A minibinder for a CENP-V/GFA domain-containing protein

How does a small protein hold a surface that mixes exposed backbone, aromatic rings and charged side chains? Each polar group it buries needs a partner to replace water, and each nonpolar patch needs a matching shape. That is the problem posed by a site of strands and loops on our target, a CENP-V/GFA domain-containing protein from an Oceanospirillaceae bacterium. All the structures and binding effects here are predicted by computation, and none is measured.

Here is the target: MPNTQTISGSCLCGQVKYKATAVPLFQAHCHCDDCRKNCGSAFAALVFVPAESLNWQGETKTYSHKADSGHTMTKHFCSNCGSQLFGENDAKADRMHIKVGTLDDANWFHPQCNVWASSRLPSTAINPDVKDFATMPTPPSKNNILAS

And here is our starting binder, 93 residues long: DPVKVAVEQYKEYGGLANVAFRVGDFVVILQIEADEESGTARVRAKVERLNGEPEYVGEWIEVPDYLDLEEIERKLREAYEEALKKVEELERQ

The predicted pose of the binder on its target:
Amino acid sequence: MPNTQTISGSCLCGQVKYKATAVPLFQAHCHCDDCRKNCGSAFAALVFVPAESLNWQGETKTYSHKADSGHTMTKHFCSNCGSQLFGENDAKADRMHIKVGTLDDANWFHPQCNVWASSRLPSTAINPDVKDFATMPTPPSKNNILAS
Amino acid sequence: DPVKVAVEQYKEYGGLANVAFRVGDFVVILQIEADEESGTARVRAKVERLNGEPEYVGEWIEVPDYLDLEEIERKLREAYEEALKKVEELERQ
Repeated sequence: MPNTQTISGSCLCGQVKYKATAVPLFQAHCHCDDCRKNCGSAFAALVFVPAESLNWQGETKTYSHKADSGHTMTKHFCSNCGSQLFGENDAKADRMHIKVGTLDDANWFHPQCNVWASSRLPSTAINPDVKDFATMPTPPSKNNILAS
Repeated sequence: DPVKVAVEQYKEYGGLANVAFRVGDFVVILQIEADEESGTARVRAKVERLNGEPEYVGEWIEVPDYLDLEEIERKLREAYEEALKKVEELERQ
């Protein structure tokens, strides 16, 4: 019947474990500078879930910063091993994102778009089946879902 | 309700939705695409195995008016129900 997916994962050291039971609200690759620096990677792979559906055990620390949109982004990472786990945007308090690399099972991940593709590294492979947005999808008020 | 999630994506991202989620050993994918030039939209559903192999790719169902959210939802729900029937059939194998 209508399906609610169980999403689970952990940090590298295993002390932080999380679970969310939800249909993913949005899935994307973000190529912006902030995401690359936050993840130490060519891009961030992100899954958004309702904030109230996401629960975790274990100690995280946070880092907050102001995105180009002017909104405050808060990143959650493991206090022991540093794995980047979650993010939130104060303009969209009803949802949080999960870093795909921390999922126990990531095979279902299907990014619907690339955001900030104007900042994509030349070395990053292009999947022609995934839509590119130079920055964020239009209209402009939607920009802050993916700004970190 | 993944159909409603897809309709919300469609509205939020200017006529595009691609909702994927796991059902058993499969991934169900719901798609909506608007064509502003022709003023139409189209919807479909797909089923993949977890390794990415397609098991079912539904035909695109046309919607004459890309702004008719009720019709888009209705036709996408029909496509979704057909995809779920395919998953059920595959699970019985």

On the binder's first helix, Glu12 pairs with target Lys92 and Arg95, and Tyr13 meets target Phe26 and Pro137. On its first strand, Ala20 and Arg22 make backbone hydrogen bonds to target Gln27 and Gln5, respectively. Each mutant is made from, and compared with, the best design so far, which we call the parent sequence.

Mutant 1. We begin with arginine 22 to lysine and glutamate 48 to aspartate. Arg22 lies against target Gln5 and Trp108 and forms a salt bridge with Asp105; Glu48, on the third strand, hydrogen-bonds to target His110. The predicted effect: neutral for binding, so the parent stays. Lysine, still long and positive, reproduces arginine's contacts, while the shorter aspartate hardly reaches His110.

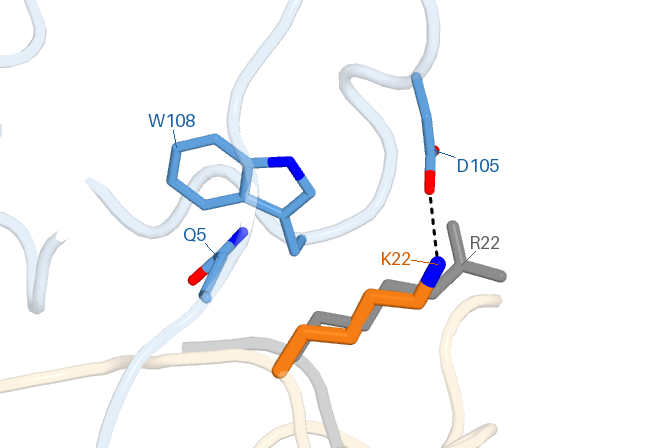
Arginine 22 to lysine beside target Gln5, Asp105 and Trp108, with the old side chain gray, the new one orange and target residues blue. The close-ups each come from a single predicted structure, whose polar contacts are dashed; the description keeps to bonds found in a majority of the models.

Mutant 2. Now take glutamate 12 to glutamine with tyrosine 80 to isoleucine. Glu12 bridges to target Lys92 and Arg95, and Tyr80, on the second helix, grazes target Asn3. The short version: likely no change in binding, and we keep the parent. Uncharged Gln12 only brushes target Arg95 and Leu146, and Ile80 makes no lasting contact. Those salt bridges may be worth little, perhaps because water competes for the charges.

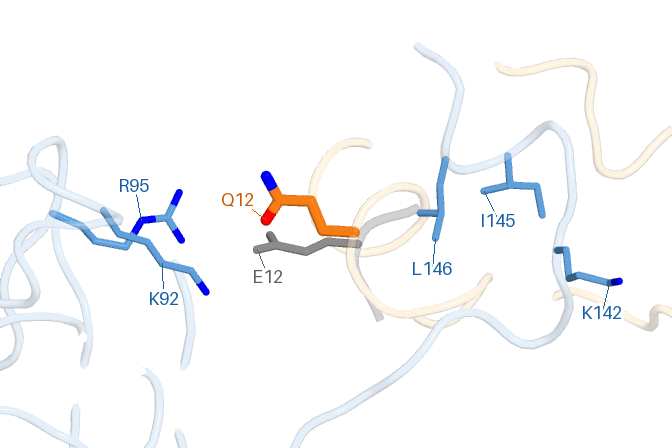
Glutamate 12 to glutamine, with target Lys92, Arg95 and Leu146.

Mutant 3. Next is tyrosine 13 to asparagine, where the ring rests on target Phe26 and Pro137. Applied to this binder, the mutation is predicted to be strongly detrimental to binding, and it is dropped. The binder can no longer be placed reliably on the target. A small polar amide probably cannot cover that nonpolar patch.

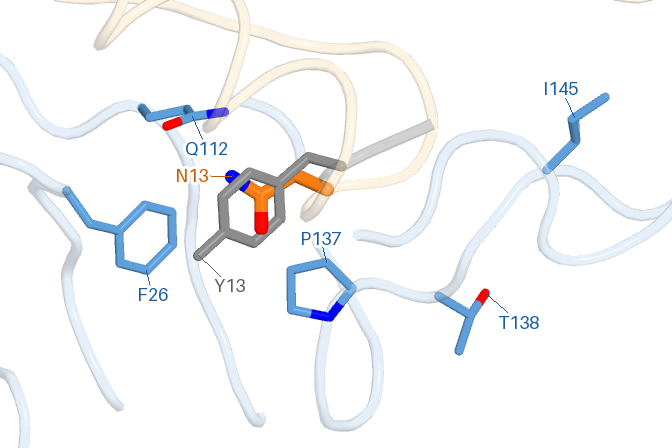
Tyrosine 13 to asparagine, with target Phe26, Gln112 and Pro137.

Mutant 4. At the same position, facing target Phe26 and Pro137, consider tyrosine 13 to tryptophan. The computed effect: neutral for binding, so tyrosine stays. The indole meets the same partners, which suggests that the patch has room for a larger ring.

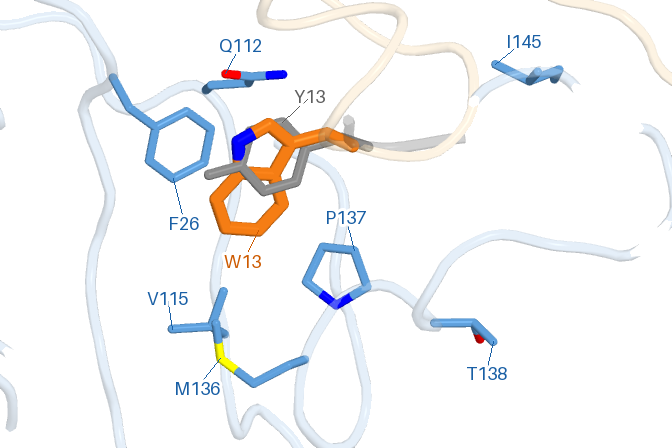
Tyrosine 13 to tryptophan, with target Phe26, Met136 and Pro137.

Mutant 5. Arginine 22 to leucine changes the residue that contacts target Gln5, Asp105 and Trp108. In short, predicted binding is much worse, and the parent stands. No dependable bound arrangement emerges, so we can only infer why: branched, uncharged leucine may lack the reach and polar tip that arginine and lysine share.

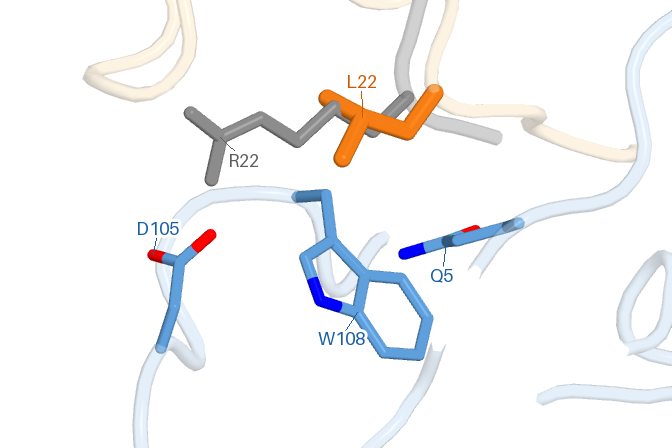
Arginine 22 to leucine, laid onto the parent's pose, with target Gln5, Asp105 and Trp108.

Mutant 6. Here we pair phenylalanine 21 to leucine with arginine 22 to lysine. Phe21 skims target Asn3, Gln5 and Pro24, while Arg22 engages target Gln5, Asp105 and Trp108. Together they are predicted to benefit binding, and both enter the parent sequence. Leu21 lightly contacts Gln5 and Pro24, and Lys22 keeps arginine's interactions. Elsewhere, binder Lys11 settles against target Leu146, and binder Leu50 against target Trp108. The binder may be seating itself differently, but we cannot credit either mutation alone.

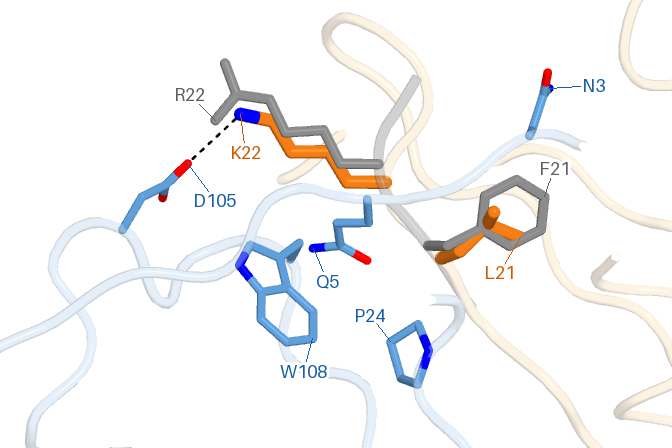
Phenylalanine 21 to leucine and arginine 22 to lysine, with target Asn3, Gln5, Pro24, Asp105 and Trp108.

Mutant 7. On this new parent we revisit tyrosine 13 to tryptophan, with the tyrosine still against target Phe26 and Pro137. The predicted effect: favorable for binding, and Trp13 is carried forward. It keeps those partners, although binder Gln9 loses its hydrogen bond to target Gln112, and binder Lys22 its salt bridge to target Asp105. The broader ring may fit better in this setting, but the contacts do not explain the difference from mutant 4. Notice that a mutation's value can depend on the rest of the sequence.

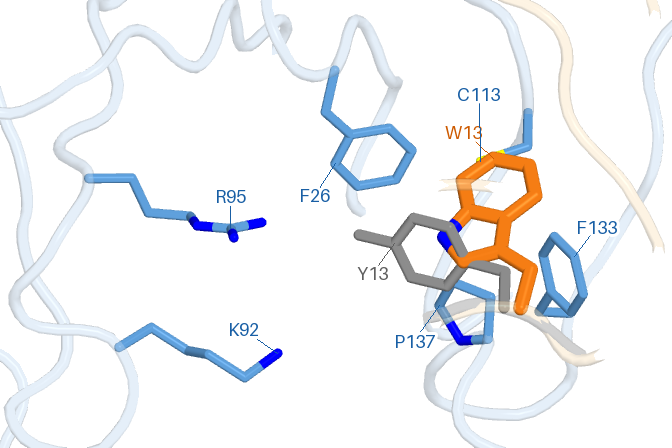
Tyrosine 13 to tryptophan, with target Phe26, Phe133 and Pro137.

Mutant 8. Lysine 11 to tyrosine alters a first-helix residue that leans on target Leu146. The short version: binding is expected to be worse, so lysine stays. Tyr11 lies against target Ile145 instead. The Gln9 and Lys22 interactions we just lost return and binder Trp13 reaches target Met136, but binder Glu12 loses its bridge to target Lys92. The bulky ring may shift how the helix meets the target's tail.

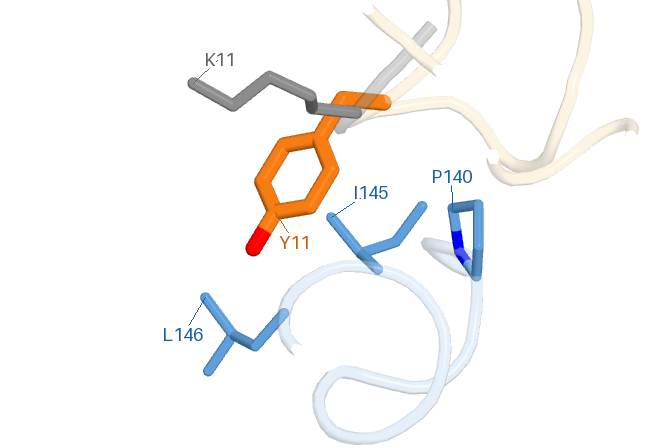
Lysine 11 to tyrosine, with target Pro140, Ile145 and Leu146.

Mutant 9. On the first strand we have asparagine 18 to serine, where the asparagine sits against target Gln112. Applied to this binder, it is predicted to be beneficial for binding, and it joins the parent sequence. Serine keeps the contact and adds a hydrogen bond to Gln112, plausibly because its short side chain puts a hydroxyl at a suitable distance. Farther away, binder Val23 and Leu84 close around target Pro2, and binder Tyr80 hydrogen-bonds to that proline's backbone.

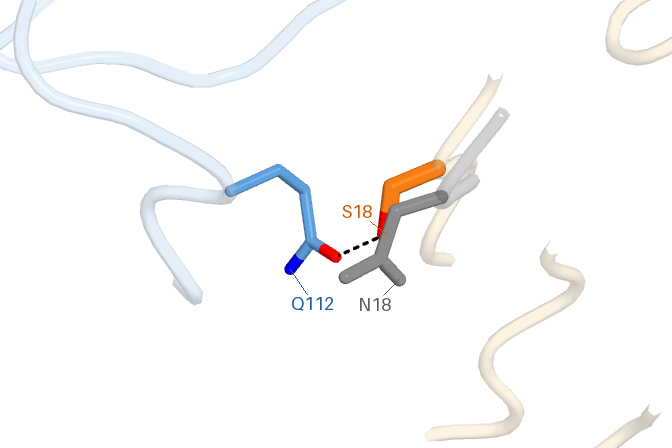
Asparagine 18 to serine, with target Gln112.

Mutant 10. Glutamate 48 to aspartate now comes alone, at the residue hydrogen-bonded to target His110. The modelled effect: neutral for binding, and glutamate remains. This time aspartate both nestles against His110 and keeps the hydrogen bond, so either acid seems to serve.

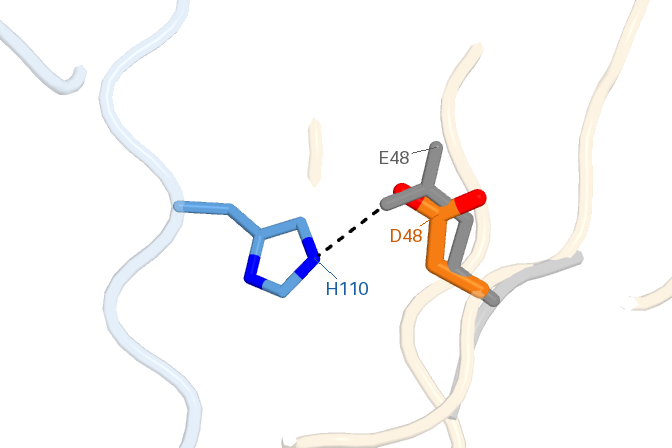
Glutamate 48 to aspartate, with target His110.

Mutant 11. Consider lysine 11 to leucine with serine 18 to glycine. In this parent, Lys11 contacts target Leu146 and makes a backbone hydrogen bond to target Asn144, while Ser18 bonds to target Gln112. In brief, predicted binding is worse, and neither is kept. Leu11 only skirts target Pro139, Pro140 and Leu146, and glycine has no hydroxyl to offer Gln112. Binder Ile29 gains contact with target His110, but binder Tyr10 leaves Leu146, and binder Val23 and Leu84 leave target Pro2. Either mutation, or both, could be responsible.

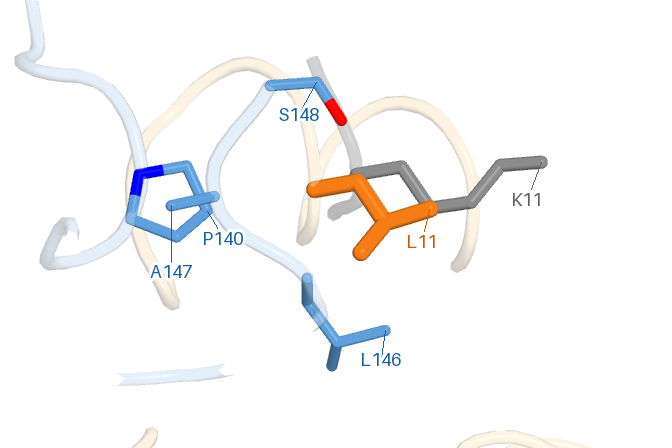
Lysine 11 to leucine, with target Pro140, Leu146, Ala147 and Ser148.

Mutant 12. Arginine 49 to lysine changes a third-strand residue in glancing contact with target His110. It is predicted to be neutral for binding, and the parent is unchanged. Lysine is just as peripheral and keeps the charge, which probably explains the indifference.

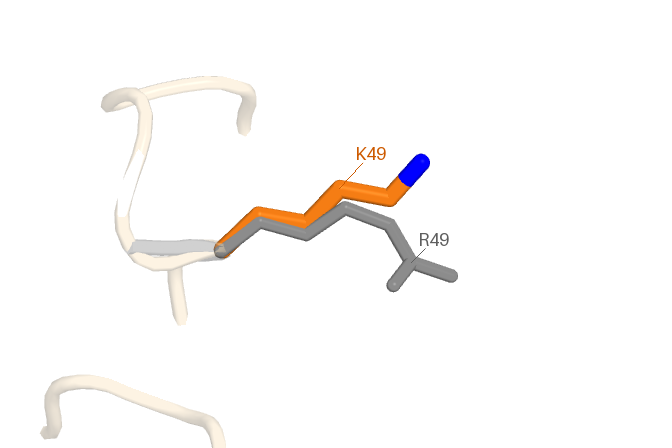
Arginine 49 to lysine, with no target residue near enough to draw.

Mutant 13. Valine 19 to glutamate falls on the first strand, where the valine just brushes target Val23 and Pro24. The short version: much worse predicted binding, so valine stays. We get no trustworthy complex to inspect. A charge may be costly beside those nonpolar residues, or it may disturb the binder's own fold.

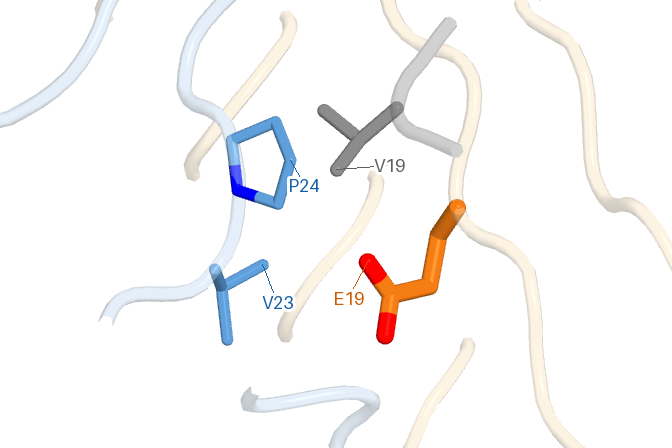
Valine 19 to glutamate, with target Val23 and Pro24.

Mutant 14. Back on the first helix, tyrosine 10 to isoleucine replaces a ring that rests against target Leu146. In this binder it is predicted to be detrimental to binding, and it is set aside. Isoleucine still reaches Leu146, and binder Gln9, Ala20 and Lys22 gain contacts with target Gln112, His110 and Asp105, respectively. However, the hydrogen bonds from binder Lys11 to target Asn144 and from binder Ser18 to Gln112 disappear. The ring may help to align the wider interface.

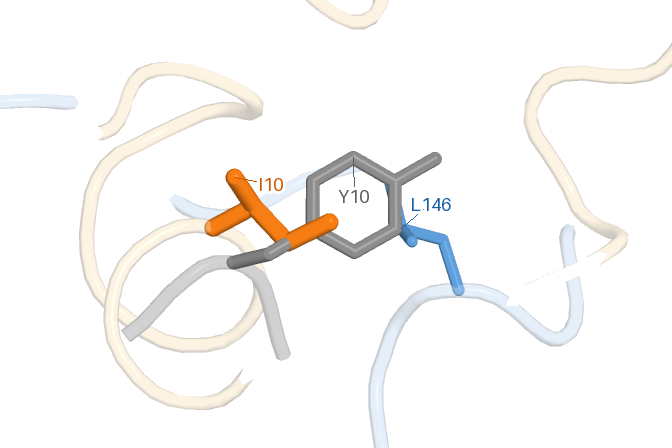
Tyrosine 10 to isoleucine, with target Leu146.

Mutant 15. Now take tryptophan 13 to phenylalanine with leucine 69 to valine. Trp13 covers target Phe26 and Pro137, and Leu69, on the second helix, grazes target Leu146. The predicted effect: strongly unfavorable for binding, so the parent holds. Phe13 keeps the same partners, while Val69 has no persistent target contact. Binder Ala20, Lys22 and Ile29 gain interactions, but the Lys11 and Ser18 hydrogen bonds go again, as does binder Val23's contact with target Pro2. The smaller ring, altered packing around position 69, or both may be the cause.

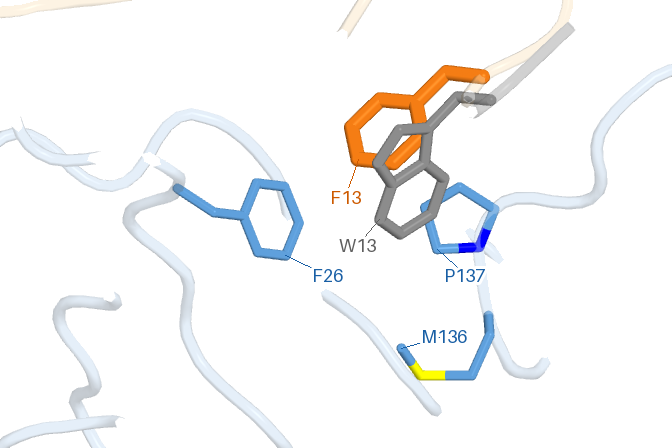
Tryptophan 13 to phenylalanine, with target Phe26, Met136 and Pro137.

The best design overall is therefore mutant 9, carrying tyrosine 13 to tryptophan, asparagine 18 to serine, phenylalanine 21 to leucine and arginine 22 to lysine. It is predicted to bind far better than the start, and its interface is modelled with confidence.

Here is its sequence: DPVKVAVEQYKEWGGLASVALKVGDFVVILQIEADEESGTARVRAKVERLNGEPEYVGEWIEVPDYLDLEEIERKLREAYEEALKKVEELERQ

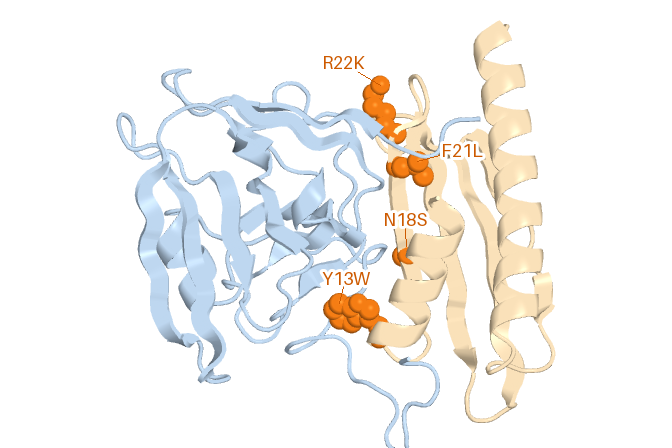
The whole final complex, with the target pale blue, the binder pale orange and the side chains that differ from the start as orange spheres.

So what does this target want? The predictions favor a binder strand held by backbone hydrogen bonds from positions 20 and 22 to target Gln27 and Gln5, alongside a helix that lays a large aromatic residue at 13 on target Phe26 and Pro137. Tryptophan is preferred there once the binder has Leu21 and Lys22. They also favor a long, positive side chain at 22, a small hydroxyl at 18 for target Gln112, and tyrosine and lysine at 10 and 11 against target Leu146.

Conservative changes at binder positions 12, 48 and 49 appear tolerated. The predictions argue most strongly against a small polar residue at 13, leucine at 22, an acid at 19, and phenylalanine at 13 combined with valine at 69. They also disfavor isoleucine at 10, tyrosine at 11, and leucine at 11 combined with glycine at 18.